Engineer: A lone tryptophan is the only aromatic residue in this site on protein PafB from Mycobacteriales, among mostly aliphatic side chains, glycines and arginines.

The target sequence is MTPIGPAGATTVPAGVDLRSIVAQKVTEVPTGEQATVWVAEGRATALRRAGRSAGPRQLGGRDGEVIELEIRSSDRLAREITGYGADAIVLQPGSLRDDVLARLRAQAGALA

The starting design, a 77-residue minibinder, is MSEKERRMIRLMIATFAQYNPKLLAVGDYLAKTKSLKELVRKAKKFAKNDPELKKITEENERYMKKAFPEDFKNELN

Folding the sequences together gives this model.
Amino acid sequence: MTPIGPAGATTVPAGVDLRSIVAQKVTEVPTGEQATVWVAEGRATALRRAGRSAGPRQLGGRDGEVIELEIRSSDRLAREITGYGADAIVLQPGSLRDDVLARLRAQAGALA
Amino acid sequence: MSEKERRMIRLMIATFAQYNPKLLAVGDYLAKTKSLKELVRKAKKFAKNDPELKKITEENERYMKKAFPEDFKNELN
Repeated sequence: MTPIGPAGATTVPAGVDLRSIVAQKVTEVPTGEQATVWVAEGRATALRRAGRSAGPRQLGGRDGEVIELEIRSSDRLAREITGYGADAIVLQPGSLRDDVLARLRAQAGALA
Repeated sequence: MSEKERRMIRLMIATFAQYNPKLLAVGDYLAKTKSLKELVRKAKKFAKNDPELKKITEENERYMKKAFPEDFKNELN
């Protein structure tokens, strides 16, 4: 199932259940949970495009940028961040950071 | 160094950085390490006075020893 574009995409293709579309829009509408993620310069481009810049920042001597994101699916976001390794660092919330930490440890355990 | 070893090193460095973002510079230092045994030794040194980082480091060491037992036959400590 392909998500319909950003909020404000009003045309519904024929054969699409309107209740499904409304549910998708509600799921994608901000729930009040936001993430702040640092991304390394030139890395994690998809995260940069999915959120908005809160400005450049050096973190541990590395150039990068702080990105503010709406948490639409914490599972999908944690998986994506985990895939970037040290190039995407969760600054908040603590629950997302802990989820990413757990996934990194699980990957190390599976590789073992 | 094998691709599996490189991936394990990246996972350890990422874990350190997520735990404490100020340790990203430590990650760069650790990434220059040429052996897993030396990586673990250096990581333990950085974790010496941080109980939570010590726990993470011990868990990473267990995974490394399980994944690459030949690298740790003659253990440092």

How do they meet?

Analyst: Every structure and binding outcome here is a computed estimate, with nothing measured. The binder's first helix runs along the target's Leu104, Ala108 and Leu111 toward the strand holding Ile89. Its second helix reaches the target's Trp38, Leu59 and Gly60, while its fourth lies against the target's Arg105 and Ala112. Each round edits the binder's best version so far, called the parent.

Engineer: The opening round changes alanine 17 to glutamate. This first-helix alanine only grazes the target's Ala86 and Ile89. What happens?

Analyst: Predicted affinity is far lower, and the parent stays. No reliable bound arrangement emerges. Probably a larger, charged side chain is hard to accommodate beside those nonpolar residues.

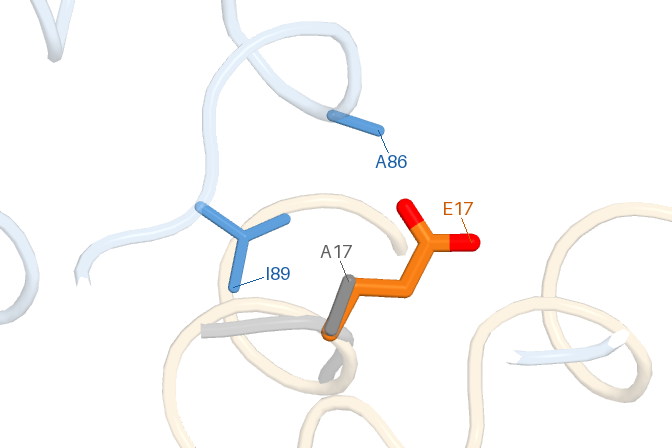
Alanine 17 to glutamate near the target's Ala86 and Ile89, with the old side chain gray, the new one orange and target residues blue. In every panel, a dashed line is a polar contact in that particular model; the text goes by what most predictions agree on, which may be fewer bonds.

Engineer: What about tyrosine 63 to leucine, in the fourth helix? The ring rests against the target's Arg105, Ala108, Gly109 and Ala112.

Analyst: Predicted binding is about the same, so tyrosine stays. Leucine reaches only the target's Ala108 and Gly109. The binder's Thr15 picks up the target's Leu101, while its Met8 loses Ala112. A smaller hydrophobic group seems adequate on this shallow surface.

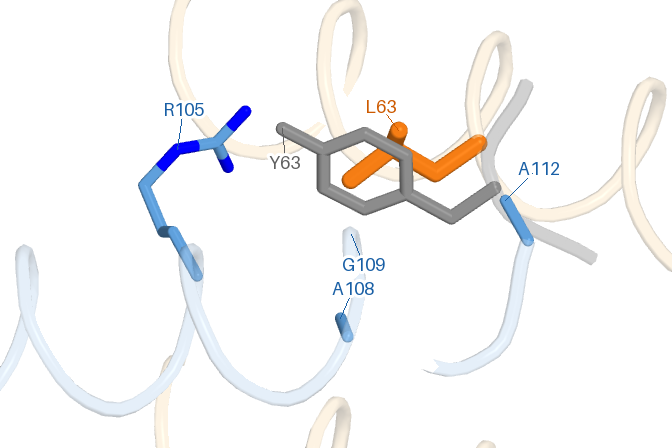
Tyrosine 63 to leucine, with the target's Arg105, Ala108, Gly109 and Ala112.

Engineer: Next is glutamine 18 to lysine. This first-helix glutamine hydrogen-bonds to the target backbone at Ala88 and Val90, nestled among Ile89, Val100, Leu101 and Leu104.

Analyst: That edit is expected to hurt badly and is dropped. The model finds no convincing placement for the binder. Glutamine's amide both donates and accepts hydrogen bonds, whereas lysine only donates and would bring a charge into greasy surroundings.

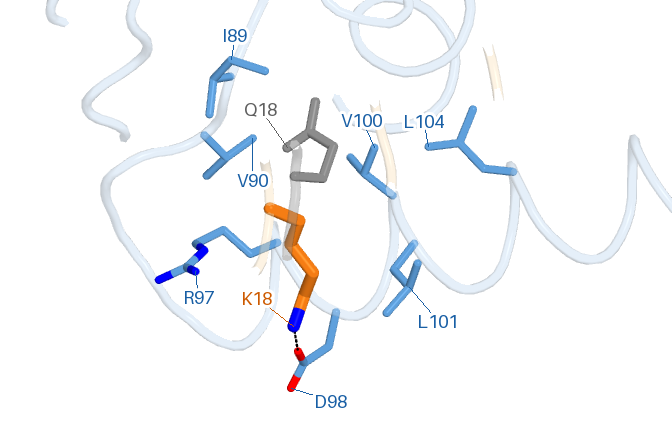
Glutamine 18 to lysine, with target residues including Ile89, Val90, Val100 and Leu104.

Engineer: And leucine 11 to isoleucine, where the first helix leans on the target's Gln107 and Ala108?

Analyst: Predicted affinity hardly moves, and leucine remains. Isoleucine touches the same residues, although the binder's Met8 loses the target's Ala112 and its Gln18 loses Leu104. Either branching pattern appears to fit.

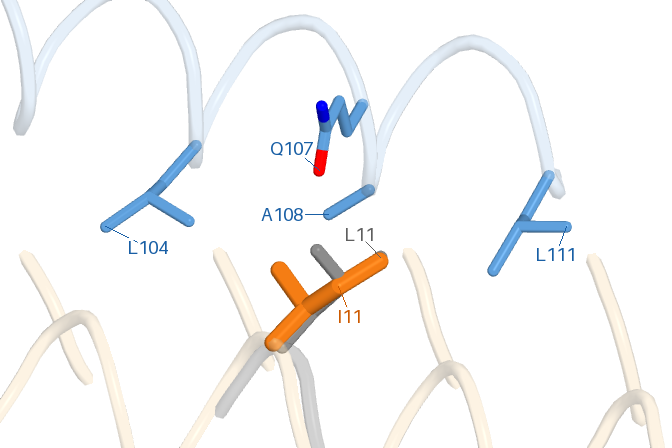
Leucine 11 to isoleucine, with the target's Leu104, Gln107, Ala108 and Leu111.

Engineer: In the second helix, leucine 24 covers the target's Trp38, Leu59, Gly60, Arg62 and Ile89. How does leucine 24 to aspartate fare?

Analyst: About level with the parent in predicted binding, so it is not adopted. Aspartate merely brushes the target's Gly60 and Gly61, and the binder's Ala17 settles against Ala86. The leucine's broad contact apparently contributes less than its extent suggests.

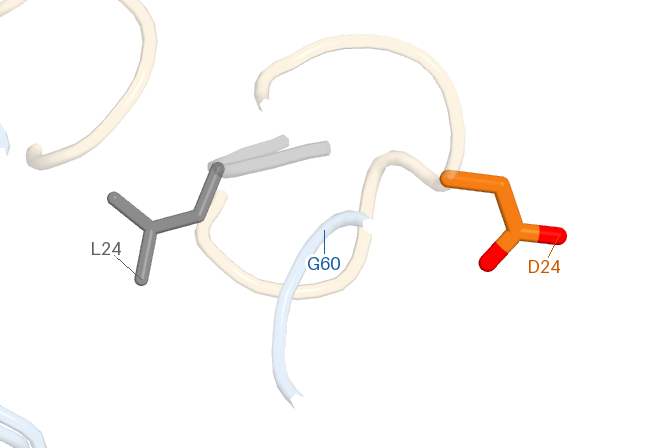
Leucine 24 to aspartate near the target's Gly60, with the old binder overlaid on the new pose.

Engineer: Now arginine 7 to asparagine. The arginine, early in the first helix, lies against the target's Leu111.

Analyst: Predicted binding is weaker, and arginine stays. Asparagine scarcely reaches that leucine. Arginine's long hydrocarbon stem can cover a nonpolar neighbor, which a short polar side chain probably cannot.

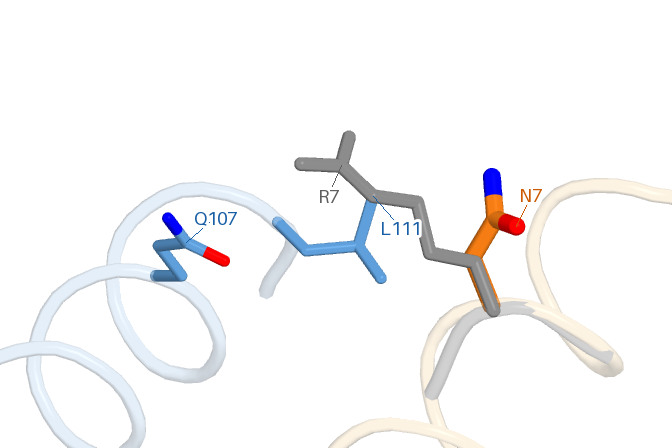
Arginine 7 to asparagine, with the target's Gln107 and Leu111.

Engineer: What of glutamine 18 to isoleucine, replacing the amide that bonds to the target's Ala88 and Val90?

Analyst: Predicted affinity falls steeply, so the edit is discarded. No trustworthy complex results. Isoleucine matches the hydrophobic surroundings, but its side chain offers the target backbone no hydrogen bonds.

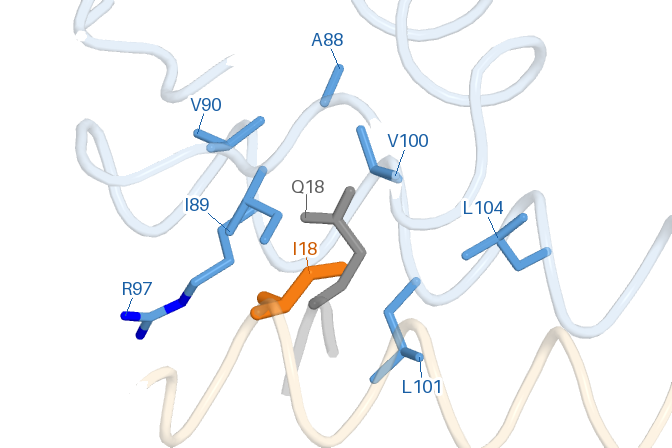
Glutamine 18 to isoleucine, with target residues including Ala88, Ile89, Val90 and Leu104.

Engineer: Then glutamine 18 to methionine, at the same spot between the target's strand and helix?

Analyst: Far weaker predicted binding leaves the parent in place. The binder's position is again uncertain. Methionine is close to glutamine in length and flexibility, which suggests that shape cannot substitute for the amide.

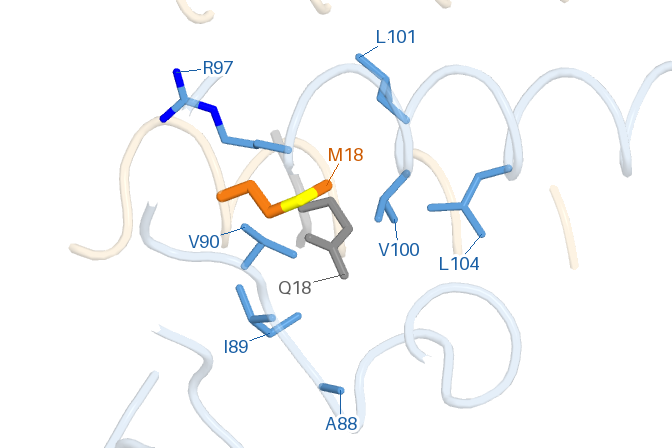
Glutamine 18 to methionine, with target residues including Ala88, Val90, Val100 and Leu101.

Engineer: How about glutamine 18 to arginine, facing those backbone groups of the target's Ala88 and Val90?

Analyst: It is expected to hurt greatly and is not kept. There is no dependable docking to inspect. Arginine is rich in donors, but it lacks an acceptor and is probably too long and charged for the pocket.

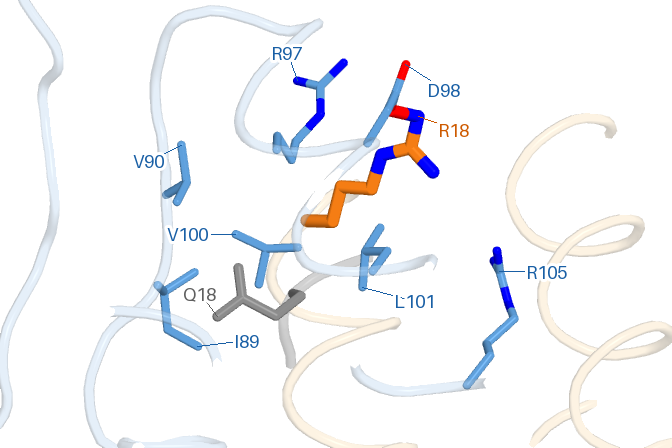
Glutamine 18 to arginine, with target residues including Ile89, Val90, Arg97 and Asp98.

Engineer: The next round is leucine 24 to histidine, over the target patch around Trp38 and Leu59.

Analyst: Predicted affinity is essentially unchanged, and leucine stays. Histidine only skims the target's Leu59 and Gly60. As with aspartate, giving up the packing costs little, so this looks like a forgiving edge of the interface.

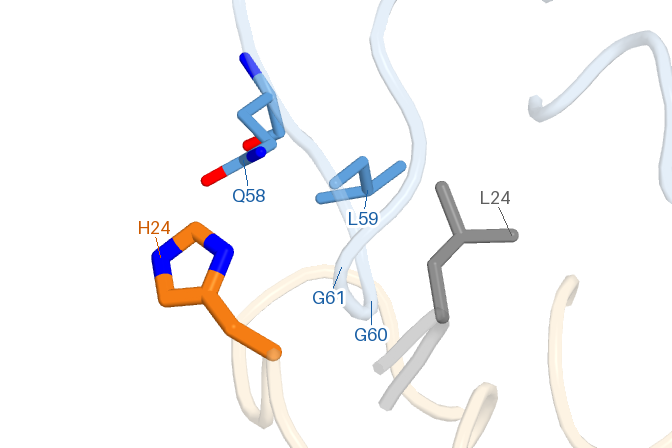
Leucine 24 to histidine near the target's Gln58, Leu59, Gly60 and Gly61, with the old binder overlaid on the new pose.

Engineer: And glutamine 18 to tryptophan, where the glutamine bonds to the target's strand beside Val100 and Leu104?

Analyst: Predicted affinity is much lower, so glutamine remains. The model cannot place this variant with confidence. The rigid indole is probably too bulky, and it cannot reproduce the amide's hydrogen bonding.

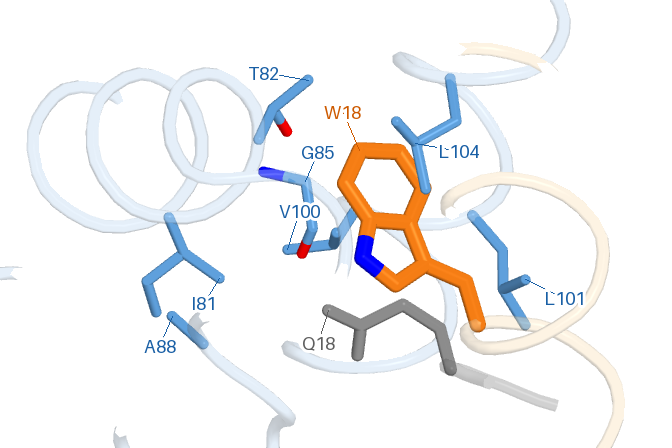
Glutamine 18 to tryptophan, overlaid on the parent's pose, with target residues including Ile81, Gly85, Ala88 and Leu104.

Engineer: What about asparagine 20 to aspartate? It sits in the loop before the second helix and has no lasting contact with the target.

Analyst: Predicted affinity is higher, and this becomes the parent. Aspartate makes no lasting contact either, so contacts don't explain the gain. It may stabilize the start of the second helix, where a negative charge is generally favorable.

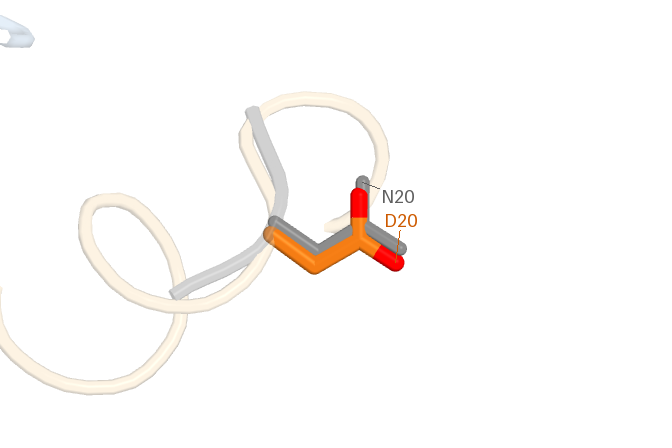
Asparagine 20 to aspartate, with no target residue close enough to be drawn.

Engineer: On that parent, tyrosine 63 touches the target's Ala108, Gly109 and Ala112. What does tyrosine 63 to isoleucine do?

Analyst: It makes little difference to predicted binding, so tyrosine is retained. Isoleucine meets the target's Arg105 and Ala108. The binder's Thr15 shifts from the target's Arg105 to Leu104, its Lys4 loses Leu111, and its Met8 loses Ala112. Again, the aromatic ring seems optional.

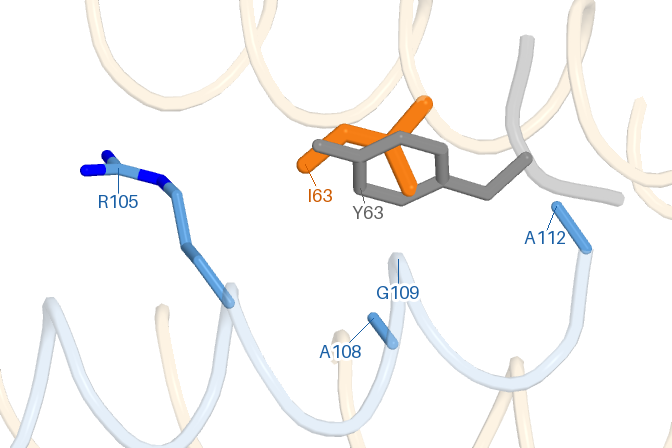
Tyrosine 63 to isoleucine, with the target's Arg105, Ala108, Gly109 and Ala112.

Engineer: Next comes arginine 7 to lysine, at the contact with the target's Leu111.

Analyst: This is expected to help, and it joins Asp20 in the new parent. Lysine also lies against the target's Leu111. Both long side chains reach where asparagine barely does, but the contacts don't show why lysine is preferred over arginine.

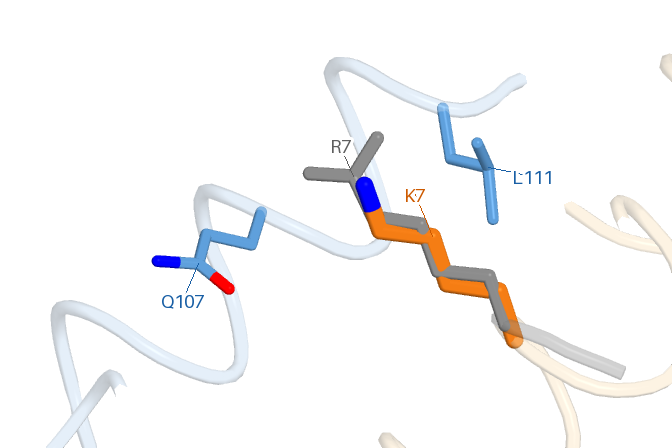
Arginine 7 to lysine, with the target's Gln107 and Leu111.

Engineer: And alanine 25 to asparagine? This second-helix alanine sits against Gly60 in a target loop.

Analyst: Predicted binding weakens, so alanine stays. Asparagine still touches that glycine, leaving no lost contact to blame. It may fit less comfortably so near the target backbone, and it favors helices less than alanine does.

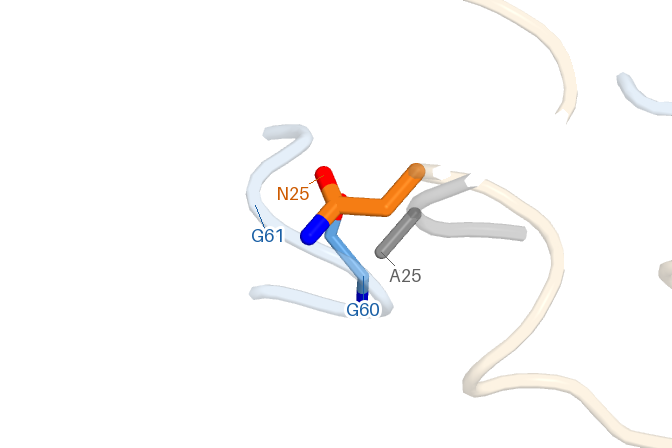
Alanine 25 to asparagine, with the target's Gly60 and Gly61.

Engineer: Glutamine 18 to methionine comes up on this parent too. Here the glutamine bonds to the target's Ala88 and Val90 backbone and touches Ile89, Val90, Arg97, Val100 and Leu104.

Analyst: The drop in predicted affinity is large, and the edit is rejected. This time there is a complex to read: methionine keeps that packing and adds the target's Leu101, but the hydrogen bonds vanish. The binder's Thr15 gains the target's Leu104, its Pro21 gains Leu91, and its Tyr19 loses Leu101. With the pocket still filled, the missing hydrogen bonds are the likeliest cause.

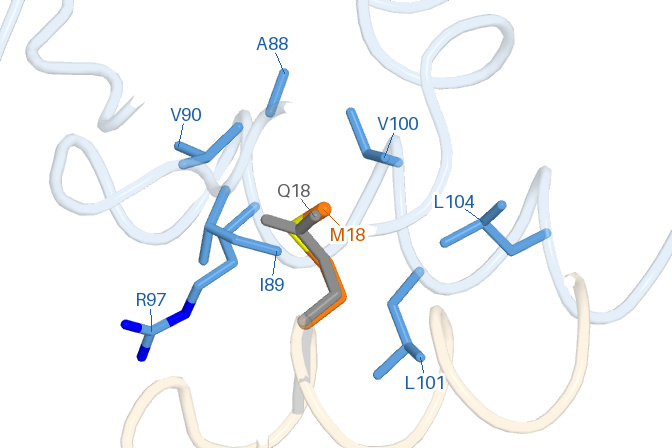
Glutamine 18 to methionine, with target residues including Ala88, Ile89, Val90, Arg97 and Leu101.

Engineer: What about asparagine 60 to phenylalanine? The binder's asparagine, in the fourth helix, just grazes the target's Ala108.

Analyst: Predicted binding is stronger, making this the parent. Phenylalanine rests properly on the target's Ala108, although the binder's Tyr19 loses Leu101. Alanine's small side chain leaves room for a ring, which probably buries nonpolar surface that asparagine left open.

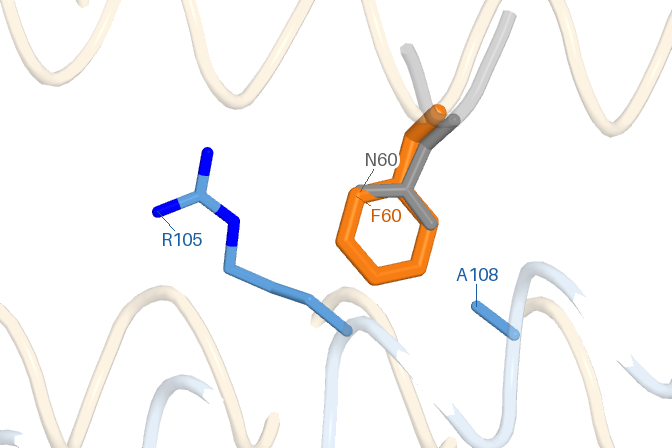
Asparagine 60 to phenylalanine, with the target's Arg105 and Ala108.

Engineer: With Phe60 in the binder, how does glutamine 18 to arginine fare? The glutamine still bonds to the target's Ala88 and Val90, amid Ile89, Val100, Leu101 and Leu104.

Analyst: Predicted affinity is far lower, and glutamine stays. No credible bound position is found. The gains elsewhere apparently cannot make up for losing the amide.

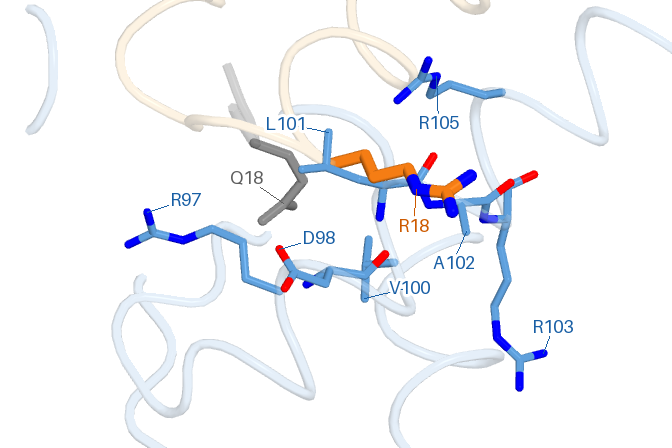
Glutamine 18 to arginine, overlaid on the parent's pose, with target residues including Arg97, Val100, Leu101 and Arg105.

Engineer: And lysine 54 to arginine, a fourth-helix position without persistent target contact?

Analyst: Predicted binding is comparable, so lysine remains. Arginine also stays clear of the target and keeps the same charge, which probably explains the lack of effect.

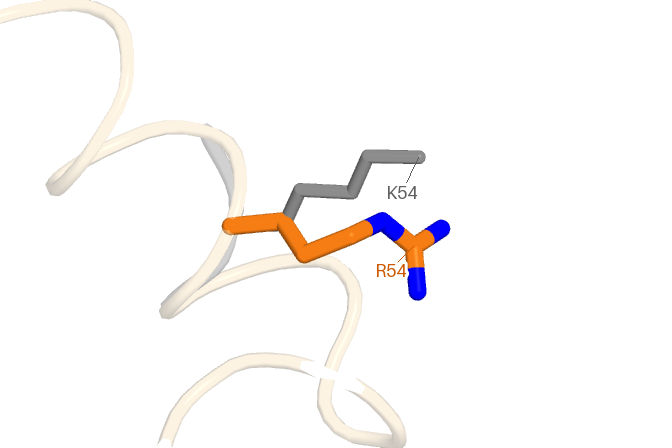
Lysine 54 to arginine, with no target residue near enough to be shown.

Engineer: Which design comes out best overall?

Analyst: The one combining asparagine 20 to aspartate, arginine 7 to lysine and asparagine 60 to phenylalanine. Its predicted binding is far stronger than the starting design's, and its interface is modelled with confidence.

Its sequence is MSEKERKMIRLMIATFAQYDPKLLAVGDYLAKTKSLKELVRKAKKFAKNDPELKKITEEFERYMKKAFPEDFKNELN

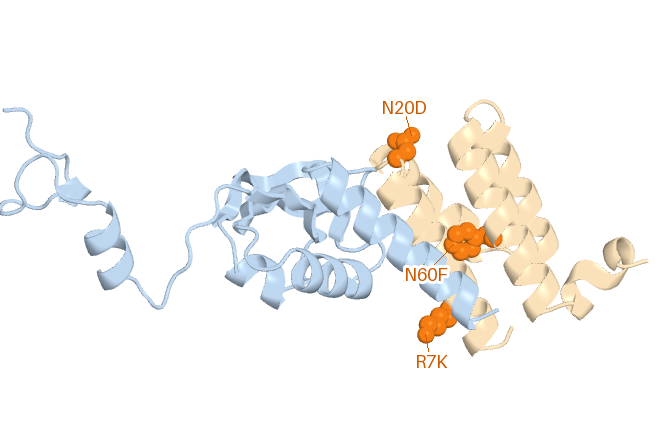
The whole final complex, with the target pale blue, the binder pale orange and side chains that differ from the start as orange spheres.

Engineer: So what does this target want from a binder?

Analyst: Above all, the predictions favor glutamine at binder position 18, hydrogen-bonding to the target's Ala88 and Val90 backbone within a hydrophobic pocket. Along the target helix, they favor lysine at 7 against Leu111 and phenylalanine at 60 over Ala108. Alanine suits 17 and 25, and aspartate is preferred at 20 without touching the target.

The binder's Met8 and Ala14 add packing, and its Glu59 forms a salt bridge with the target's Arg105, though no edit tests them. Positions 11 and 63 accept the hydrophobic alternatives tried, and 24 tolerates even polar ones. The changes to avoid, by these predictions, are replacing Gln18, putting glutamate at 17, or putting asparagine at 7 or 25.